User: The target is an archaeal RelE/ParE family toxin from a type II toxin-antitoxin system.

Target sequence: MYEIIFSRKAAKFISGLPKKYREKIKNILENLRENPYAYPYKKIKGEVNVYRIRIGRYRLLYEVDKKNGRIIVLKIDKRERVYE

Starting antibody Fv, numbered sequentially along each chain: VH: EVQLQESGPSLVKPSQTLSLTCSVTGDSITRKYWSWIRKFPGNKLEYMGYIDKSGGTYYHPSLKSRISITRDTSKNQYYLQLNSVTTEDTATYYCARQSLDYWGQGTSVTVSS VL: DIVLTQSPATLSVTPGDSVSLSCRASQSVRLKLHWYQQKSHESPRLLIKYASTRASGIPSRFSGSGSGTDFTLSINSVETEDFGMYFCQQSKSDTETFGGGTKLEIK

Predicted structure:
Amino acid sequence: MYEIIFSRKAAKFISGLPKKYREKIKNILENLRENPYAYPYKKIKGEVNVYRIRIGRYRLLYEVDKKNGRIIVLKIDKRERVYE
Amino acid sequence: EVQLQESGPSLVKPSQTLSLTCSVTGDSITRKYWSWIRKFPGNKLEYMGYIDKSGGTYYHPSLKSRISITRDTSKNQYYLQLNSVTTEDTATYYCARQSLDYWGQGTSVTVSS
Amino acid sequence: DIVLTQSPATLSVTPGDSVSLSCRASQSVRLKLHWYQQKSHESPRLLIKYASTRASGIPSRFSGSGSGTDFTLSINSVETEDFGMYFCQQSKSDTETFGGGTKLEIK
Repeated sequence: MYEIIFSRKAAKFISGLPKKYREKIKNILENLRENPYAYPYKKIKGEVNVYRIRIGRYRLLYEVDKKNGRIIVLKIDKRERVYE
Repeated sequence: EVQLQESGPSLVKPSQTLSLTCSVTGDSITRKYWSWIRKFPGNKLEYMGYIDKSGGTYYHPSLKSRISITRDTSKNQYYLQLNSVTTEDTATYYCARQSLDYWGQGTSVTVSS
Repeated sequence: DIVLTQSPATLSVTPGDSVSLSCRASQSVRLKLHWYQQKSHESPRLLIKYASTRASGIPSRFSGSGSGTDFTLSINSVETEDFGMYFCQQSKSDTETFGGGTKLEIK
């Protein structure tokens, strides 16, 4: 199982969401701990082991660090962007 | 509690091979990556390389021609071998766990005639 | 190699002051930037992992921020035991690198 690490930006964004979205993100992250590839993901062009998944109108960007057994939640935002 | 302990000679002559041992207790060397780092006079740290869970290795490109990292899983130890040393290899050598969360106490090695 | 540049080289403060130490990477390391403390005659001690996550047992006066290329270690109300060397380290590349260090010393 992977350890979840949040960027400060991602943690702050999540804390500002309604409770139902926070719970939805929590459940998704728990599933990613068991299988980092469990959801329909897109690879980020030019990056190795960085993926994006859709959660309603939000996008979650995460990195899989297999060597250290960690999933790093890099960013969450509302608008769709391939990269930023 | 995880502990790492370096051992080996404190003085090595130029052109000889430096050989160090890291003894690990409180964790299995087959479950993590294990690193060697050295600190030069003047507080400059250099990451030398690692041995992974399956015994595969990675070496810093500047050292690749003269470094070897190996292990003995039955002794729960891993090793550094640095060939053809010069006075520029004088440093304190550390072994460290995977994400560098546990370090040995370090062993000072002087390369001198 | 990814070069990490730490500034200032030396920071002289009185206990109780709050300080910030800078680490800049020559290319993005995303969040794979870590901070260590090393006191005289001791091994390095992990303080902050992944830019902002405190390691186990590290006092809350230590905090980290940043992502990409610019990172900061903050010490709120420096204590006498905090004096020593501070290093940043990146693990984005297998060729891991350390910054040159910042010496935190008593004024």

All structures and binding changes here are computed predictions, not observations.

The first trial is VL D94N, in CDR-L3, where Asp94 forms a salt bridge with target Lys67. What does this swap do to the interaction?

Reply: Nothing notable; the interaction is predicted to hold. Asn94 makes no lasting target contact, so the bridge seems dispensable, perhaps because VL Glu96 also pairs with Lys67. The starting design remains the reference that swaps build on and are judged against.

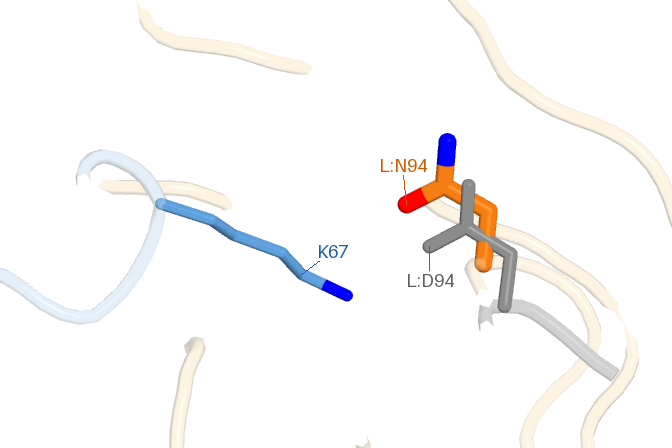
VL D94N beside target Lys67, with the old side chain gray, the new one orange and target residues blue. Each close-up shows one of several predicted models, with close polar atoms joined by dashes; the discussion ignores those that don't recur across predictions.

User: VL Thr53, in CDR-L2, grazes target Ile5 and Phe6. Rate T53L as positive, negative or null for affinity.

Reply: Negative, most likely. Leucine rests against Ile5, but VL Asp94 loses its bridge to target Lys67. That bridge seemed dispensable, so the cost may instead lie in replacing a small polar residue with a hydrophobic one.

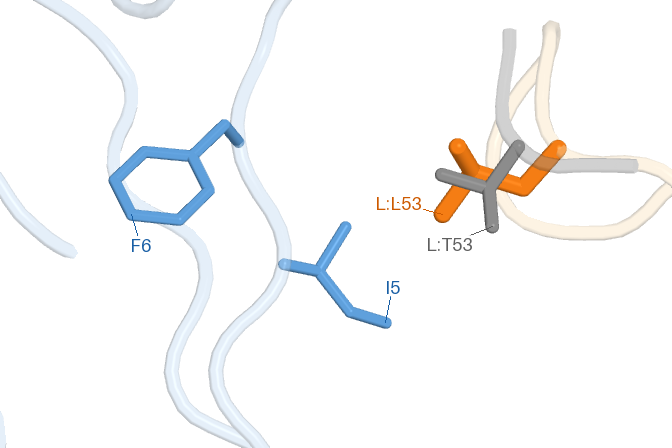
VL T53L with target Ile5 and Phe6.

User: VL Leu31, in CDR-L1, sits against target Ser7, Ile72 and Leu74. How would binding shift with L31F?

Reply: It would likely weaken sharply. No reliable bound arrangement emerges, so the new contacts are unknown. A rigid ring may not fit where leucine does.

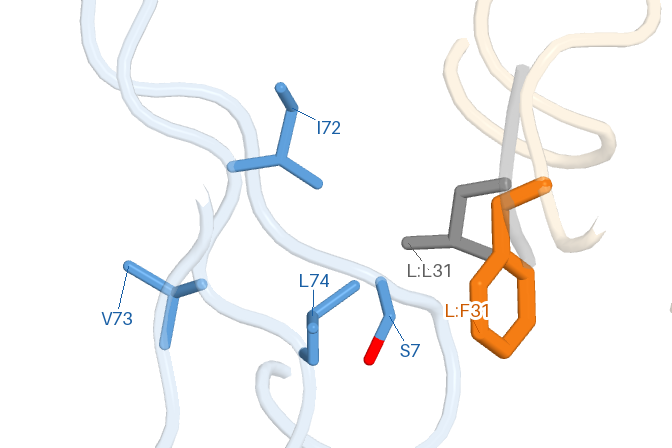
VL L31F with target Ser7, Ile72, Val73 and Leu74.

User: VL Ser52, in CDR-L2, lightly touches target Phe6 and Arg8. Does the S52N variant bind less or more avidly than the reference?

Reply: Less avidly, by prediction. Asparagine only brushes Phe6, Ser7 and Arg8, while VL Tyr50 loses a hydrogen bond to target Arg70. The amide seems to gain nothing in return.

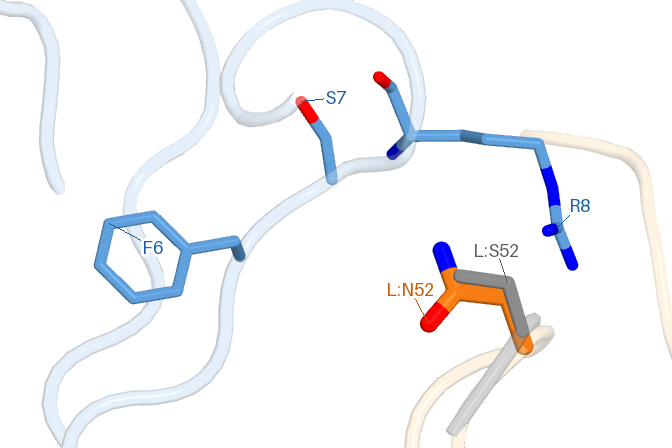
VL S52N with target Phe6, Ser7 and Arg8.

User: VL Tyr50, in CDR-L2, lies against target Ile5, Arg70 and Ile72 and hydrogen-bonds to Asp65 and Arg70. Predict the effect of Y50F on complex formation.

Reply: Complex formation is predicted to be strongly disfavoured, and the modelled placement is too uncertain to read. One possibility is that a large ring beside these charged residues is costly without a hydroxyl to bond with them.

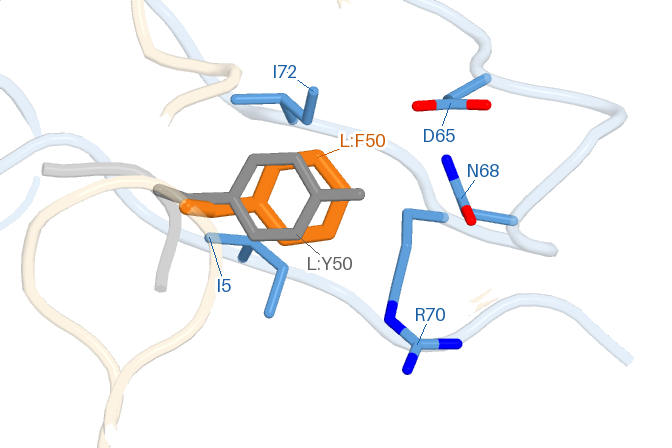
VL Y50F with target Ile5, Asp65, Asn68, Arg70 and Ile72.

User: Back to VL Ser52 and its faint contact with target Phe6 and Arg8. Does S52Q reduce binding?

Reply: No, it increases predicted binding. Glutamine packs against Arg8 and hydrogen-bonds to its backbone, and VL Lys32 adds contact with target Glu63. One more methylene than asparagine plausibly brings the amide within reach. This variant becomes the reference.

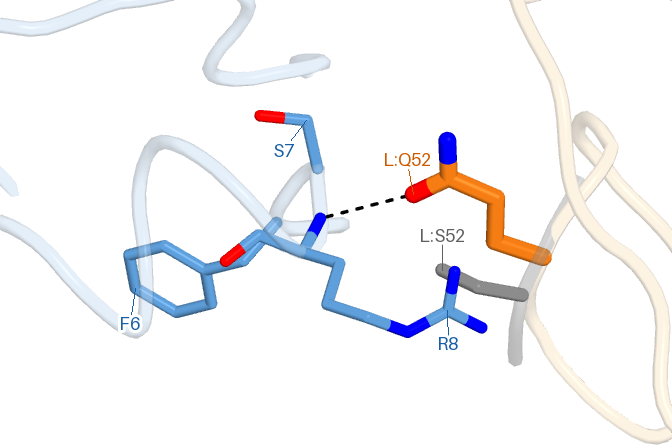
VL S52Q with target Phe6, Ser7 and Arg8.

User: VL Thr53 now just skims target Ile5. Say what T53V does to the interaction.

Reply: It loosens the modelled interaction. Valine makes only glancing contact with Ile5 and Phe6. It is nearly threonine's shape, so this result and leucine's together suggest that the hydroxyl matters, although no target contact shows why.

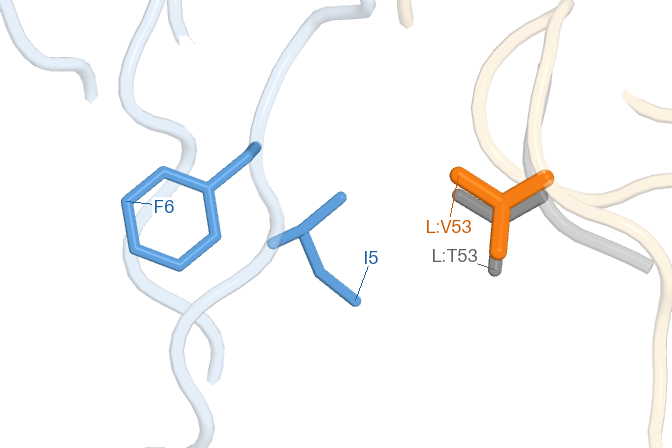
VL T53V with target Ile5 and Phe6.

User: VL Tyr50 has its ring against target Ile5, Arg70 and Ile72, with hydrogen bonds to Asp65 and Arg70. How do you rate Y50V for affinity?

Reply: Positive, most likely. Valine keeps all three packing partners without either hydrogen bond. VL Leu31 loses contact with target Ile72, but framework VL Lys49 no longer has a like-charge clash with Arg70.

Both valine and phenylalanine lack the hydroxyl, so its loss alone cannot explain their outcomes. A compact side chain may let this patch settle in a way the bare ring cannot. Val50 joins Gln52 in the reference.

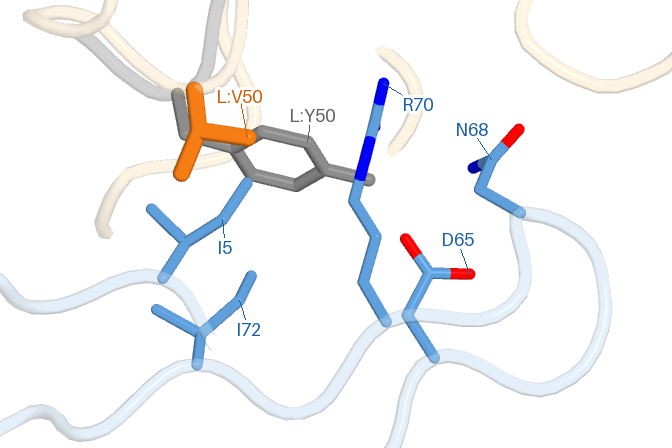
VL Y50V with target Ile5, Asp65, Asn68, Arg70 and Ile72.

User: VL Glu96, in CDR-L3, forms a salt bridge with target Lys67. How would binding shift with E96Y?

Reply: It would likely weaken. Tyrosine lies along Lys67 and hydrogen-bonds to it, and VH Gln98 gains a bond to that lysine's backbone. These neutral contacts apparently cannot replace the charge pairing.

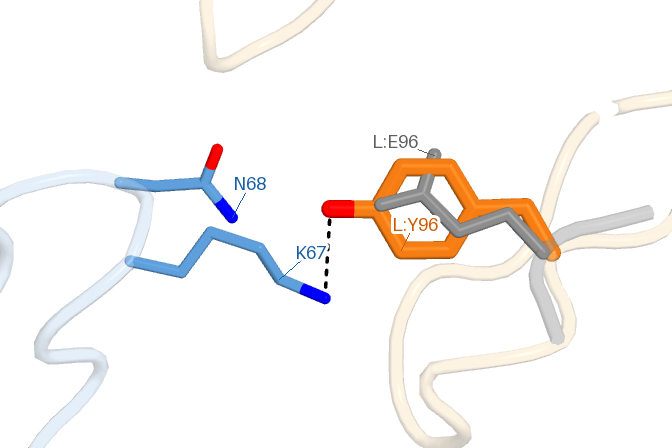
VL E96Y with target Lys67 and Asn68.

User: VL Ser91, in CDR-L3, is only just in contact with target Asn68. Is the S91H variant less or more avid than the reference?

Reply: About equally avid, as modelled. Histidine hydrogen-bonds to target Asp65 and Asn68, and VL His34 gains a bond to target Arg70. However, VL Lys32 loses its salt bridge to Asp65, so gains and losses may cancel. Ser91 stays.

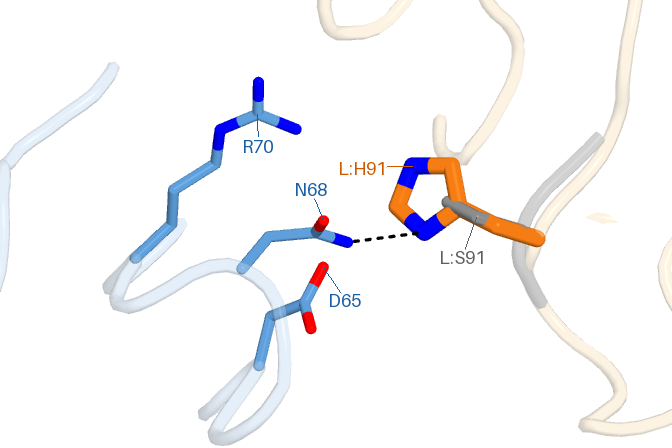
VL S91H with target Asp65, Asn68 and Arg70.

User: VH Ser99, in CDR-H3, rests on target Asn68 and hydrogen-bonds to it through the binder's backbone. What do you predict for complex formation with S99P?

Reply: It is predicted to be favoured. Proline packs against both Asn68 and target Arg70, although the backbone bond disappears and VH Gln98 loses its hydrogen bond and packing with Asn68. The ring's added surface, and perhaps a stiffer loop, could outweigh those losses. Pro99 is carried forward.

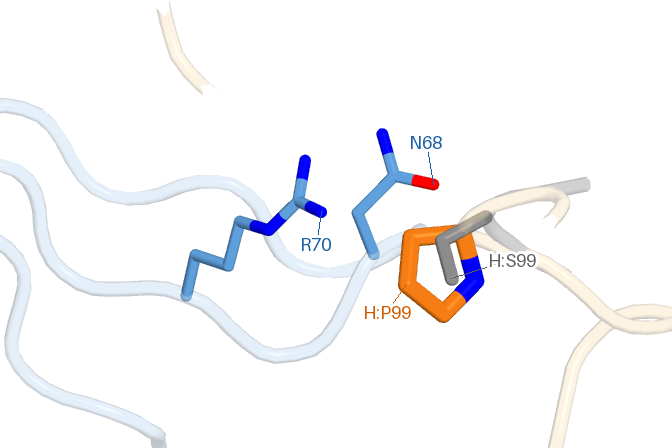
VH S99P with target Asn68 and Arg70.

User: VH Tyr50, in CDR-H2, leans on target Lys67. Does Y50S reduce binding?

Reply: No, predicted binding holds. Serine hardly reaches Lys67 and VL Asp94 loses its bridge, but VH Tyr47 gains a hydrogen bond to the lysine, which may compensate. The reference keeps VH Tyr50.

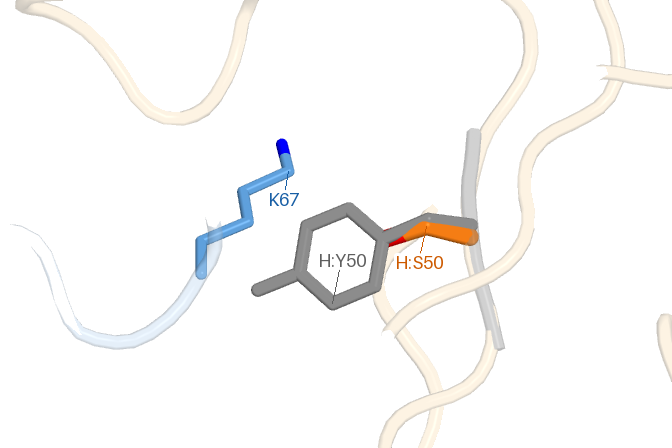
VH Y50S with target Lys67.

User: VL Gln52 packs against target Arg8 and bonds to its backbone. What does Q52N do to the interaction?

Reply: Little; the modelled interaction holds. Asparagine loses the bond and only grazes target Phe6, Ser7 and Arg8. Earlier it fared worse than serine while glutamine fared better, and the contacts do not explain the tie now. The bond may matter less with VL Val50 and VH Pro99 present. Gln52 stays.

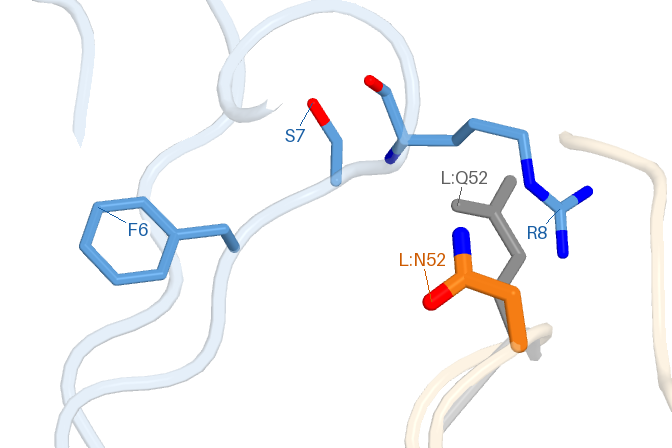
VL Q52N with target Phe6, Ser7 and Arg8.

User: VH Gln98, in CDR-H3, now lies against target Lys67. Is Q98G positive, negative or null for affinity?

Reply: Negative, most likely. Glycine gives up that packing and merely brushes target Asn68. VH Tyr33 gains packing and a hydrogen bond with Asn68, but VL Lys49 again sits close to the like-charged target Arg70. Lost surface and a floppier loop may both contribute.

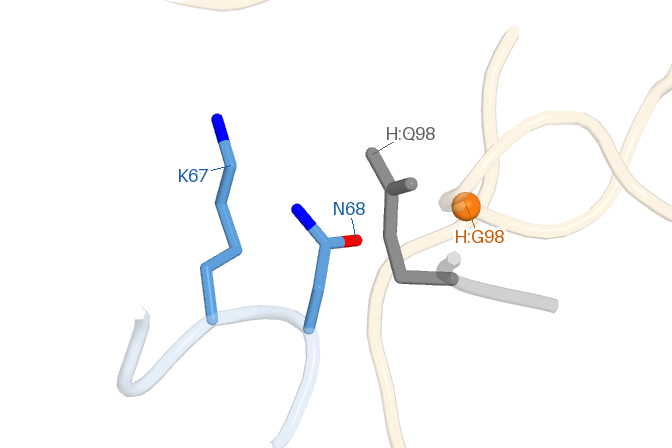
VH Q98G with target Lys67 and Asn68.

User: VH Tyr33, in CDR-H1, covers target Lys66 and Lys67. How would binding shift with Y33D?

Reply: It would likely weaken greatly. Aspartate touches Lys67 alone and forms no salt bridge. The lysines' long hydrocarbon stems probably suit a broad ring better than a short acid that is costly to strip of water.

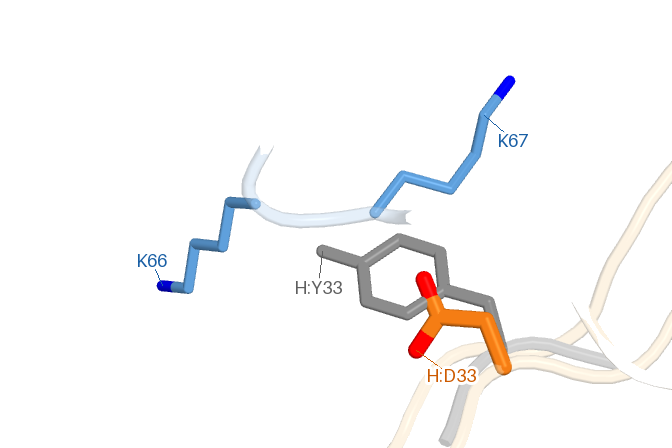
VH Y33D with target Lys66 and Lys67.

User: VL Arg30, in CDR-L1, forms salt bridges with target Glu47 and Glu63 and rests on target Val50. Does the R30H variant bind less or more avidly?

Reply: Less avidly, according to the prediction. Shorter and mostly uncharged, histidine scarcely reaches either glutamate, which probably explains the decline. VL Leu31 also loses target Leu74, and VL Gln52 shifts its bond from the backbone of target Arg8 to that of Phe6.

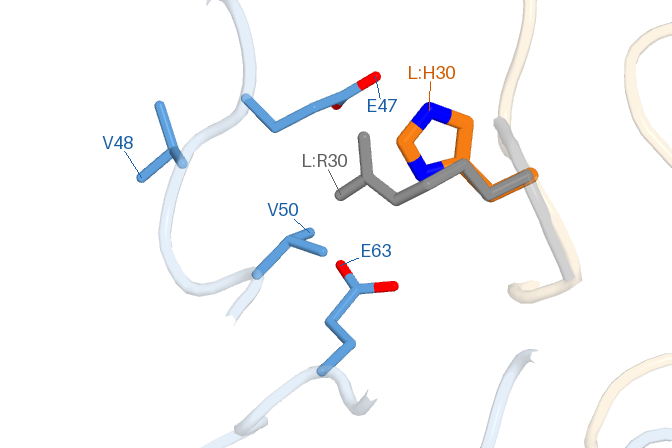
VL R30H with target Glu47, Val48, Val50 and Glu63.

User: Which design comes out best, and what does this target want from a binder?

Reply: The best carries VL S52Q, VL Y50V and VH S99P. It is predicted to bind far better than the start, with a confidently modelled interface.

Its sequence is: VH: EVQLQESGPSLVKPSQTLSLTCSVTGDSITRKYWSWIRKFPGNKLEYMGYIDKSGGTYYHPSLKSRISITRDTSKNQYYLQLNSVTTEDTATYYCARQPLDYWGQGTSVTVSS VL: DIVLTQSPATLSVTPGDSVSLSCRASQSVRLKLHWYQQKSHESPRLLIKVAQTRASGIPSRFSGSGSGTDFTLSINSVETEDFGMYFCQQSKSDTETFGGGTKLEIK

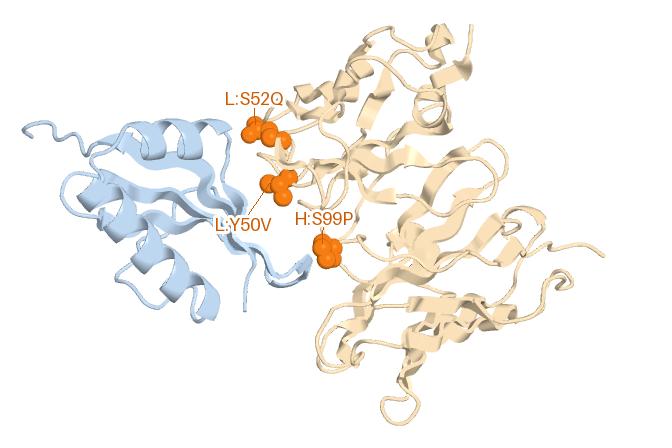
The whole final complex, with the target pale blue, the binder pale orange and side chains that differ from the start as orange spheres.

The predictions favour long, positive side chains facing the target's acids: VL Arg30 at Glu47 and Glu63, VL Lys32 at Glu63 and Asp65, and VL Lys49 at Glu3. Only the first is tested by a swap.

On the target's strands, they favour aliphatic residues, with VL Val50 against Ile5, Arg70 and Ile72, and VL Leu31 against Leu74 and nearby Ser7. Beside these, VL 53 prefers polar threonine, and glutamine at VL 52 reaches target Arg8, though asparagine matches it in the improved design.

Around the target's Lys66 to Asn68 turn, they favour a ring at VH 33, an acid at VL 96, glutamine's packing at VH 98 and proline at VH 99. VL Asp94, VL Ser91 and VH Tyr50 each tolerate the swap tried.

The predictions argue against phenylalanine at VL 31 or 50, hydrophobic replacements at VL 53, aspartate at VH 33, glycine at VH 98, and giving up the charge at VL 30 or 96, even when new hydrogen bonds appear in exchange.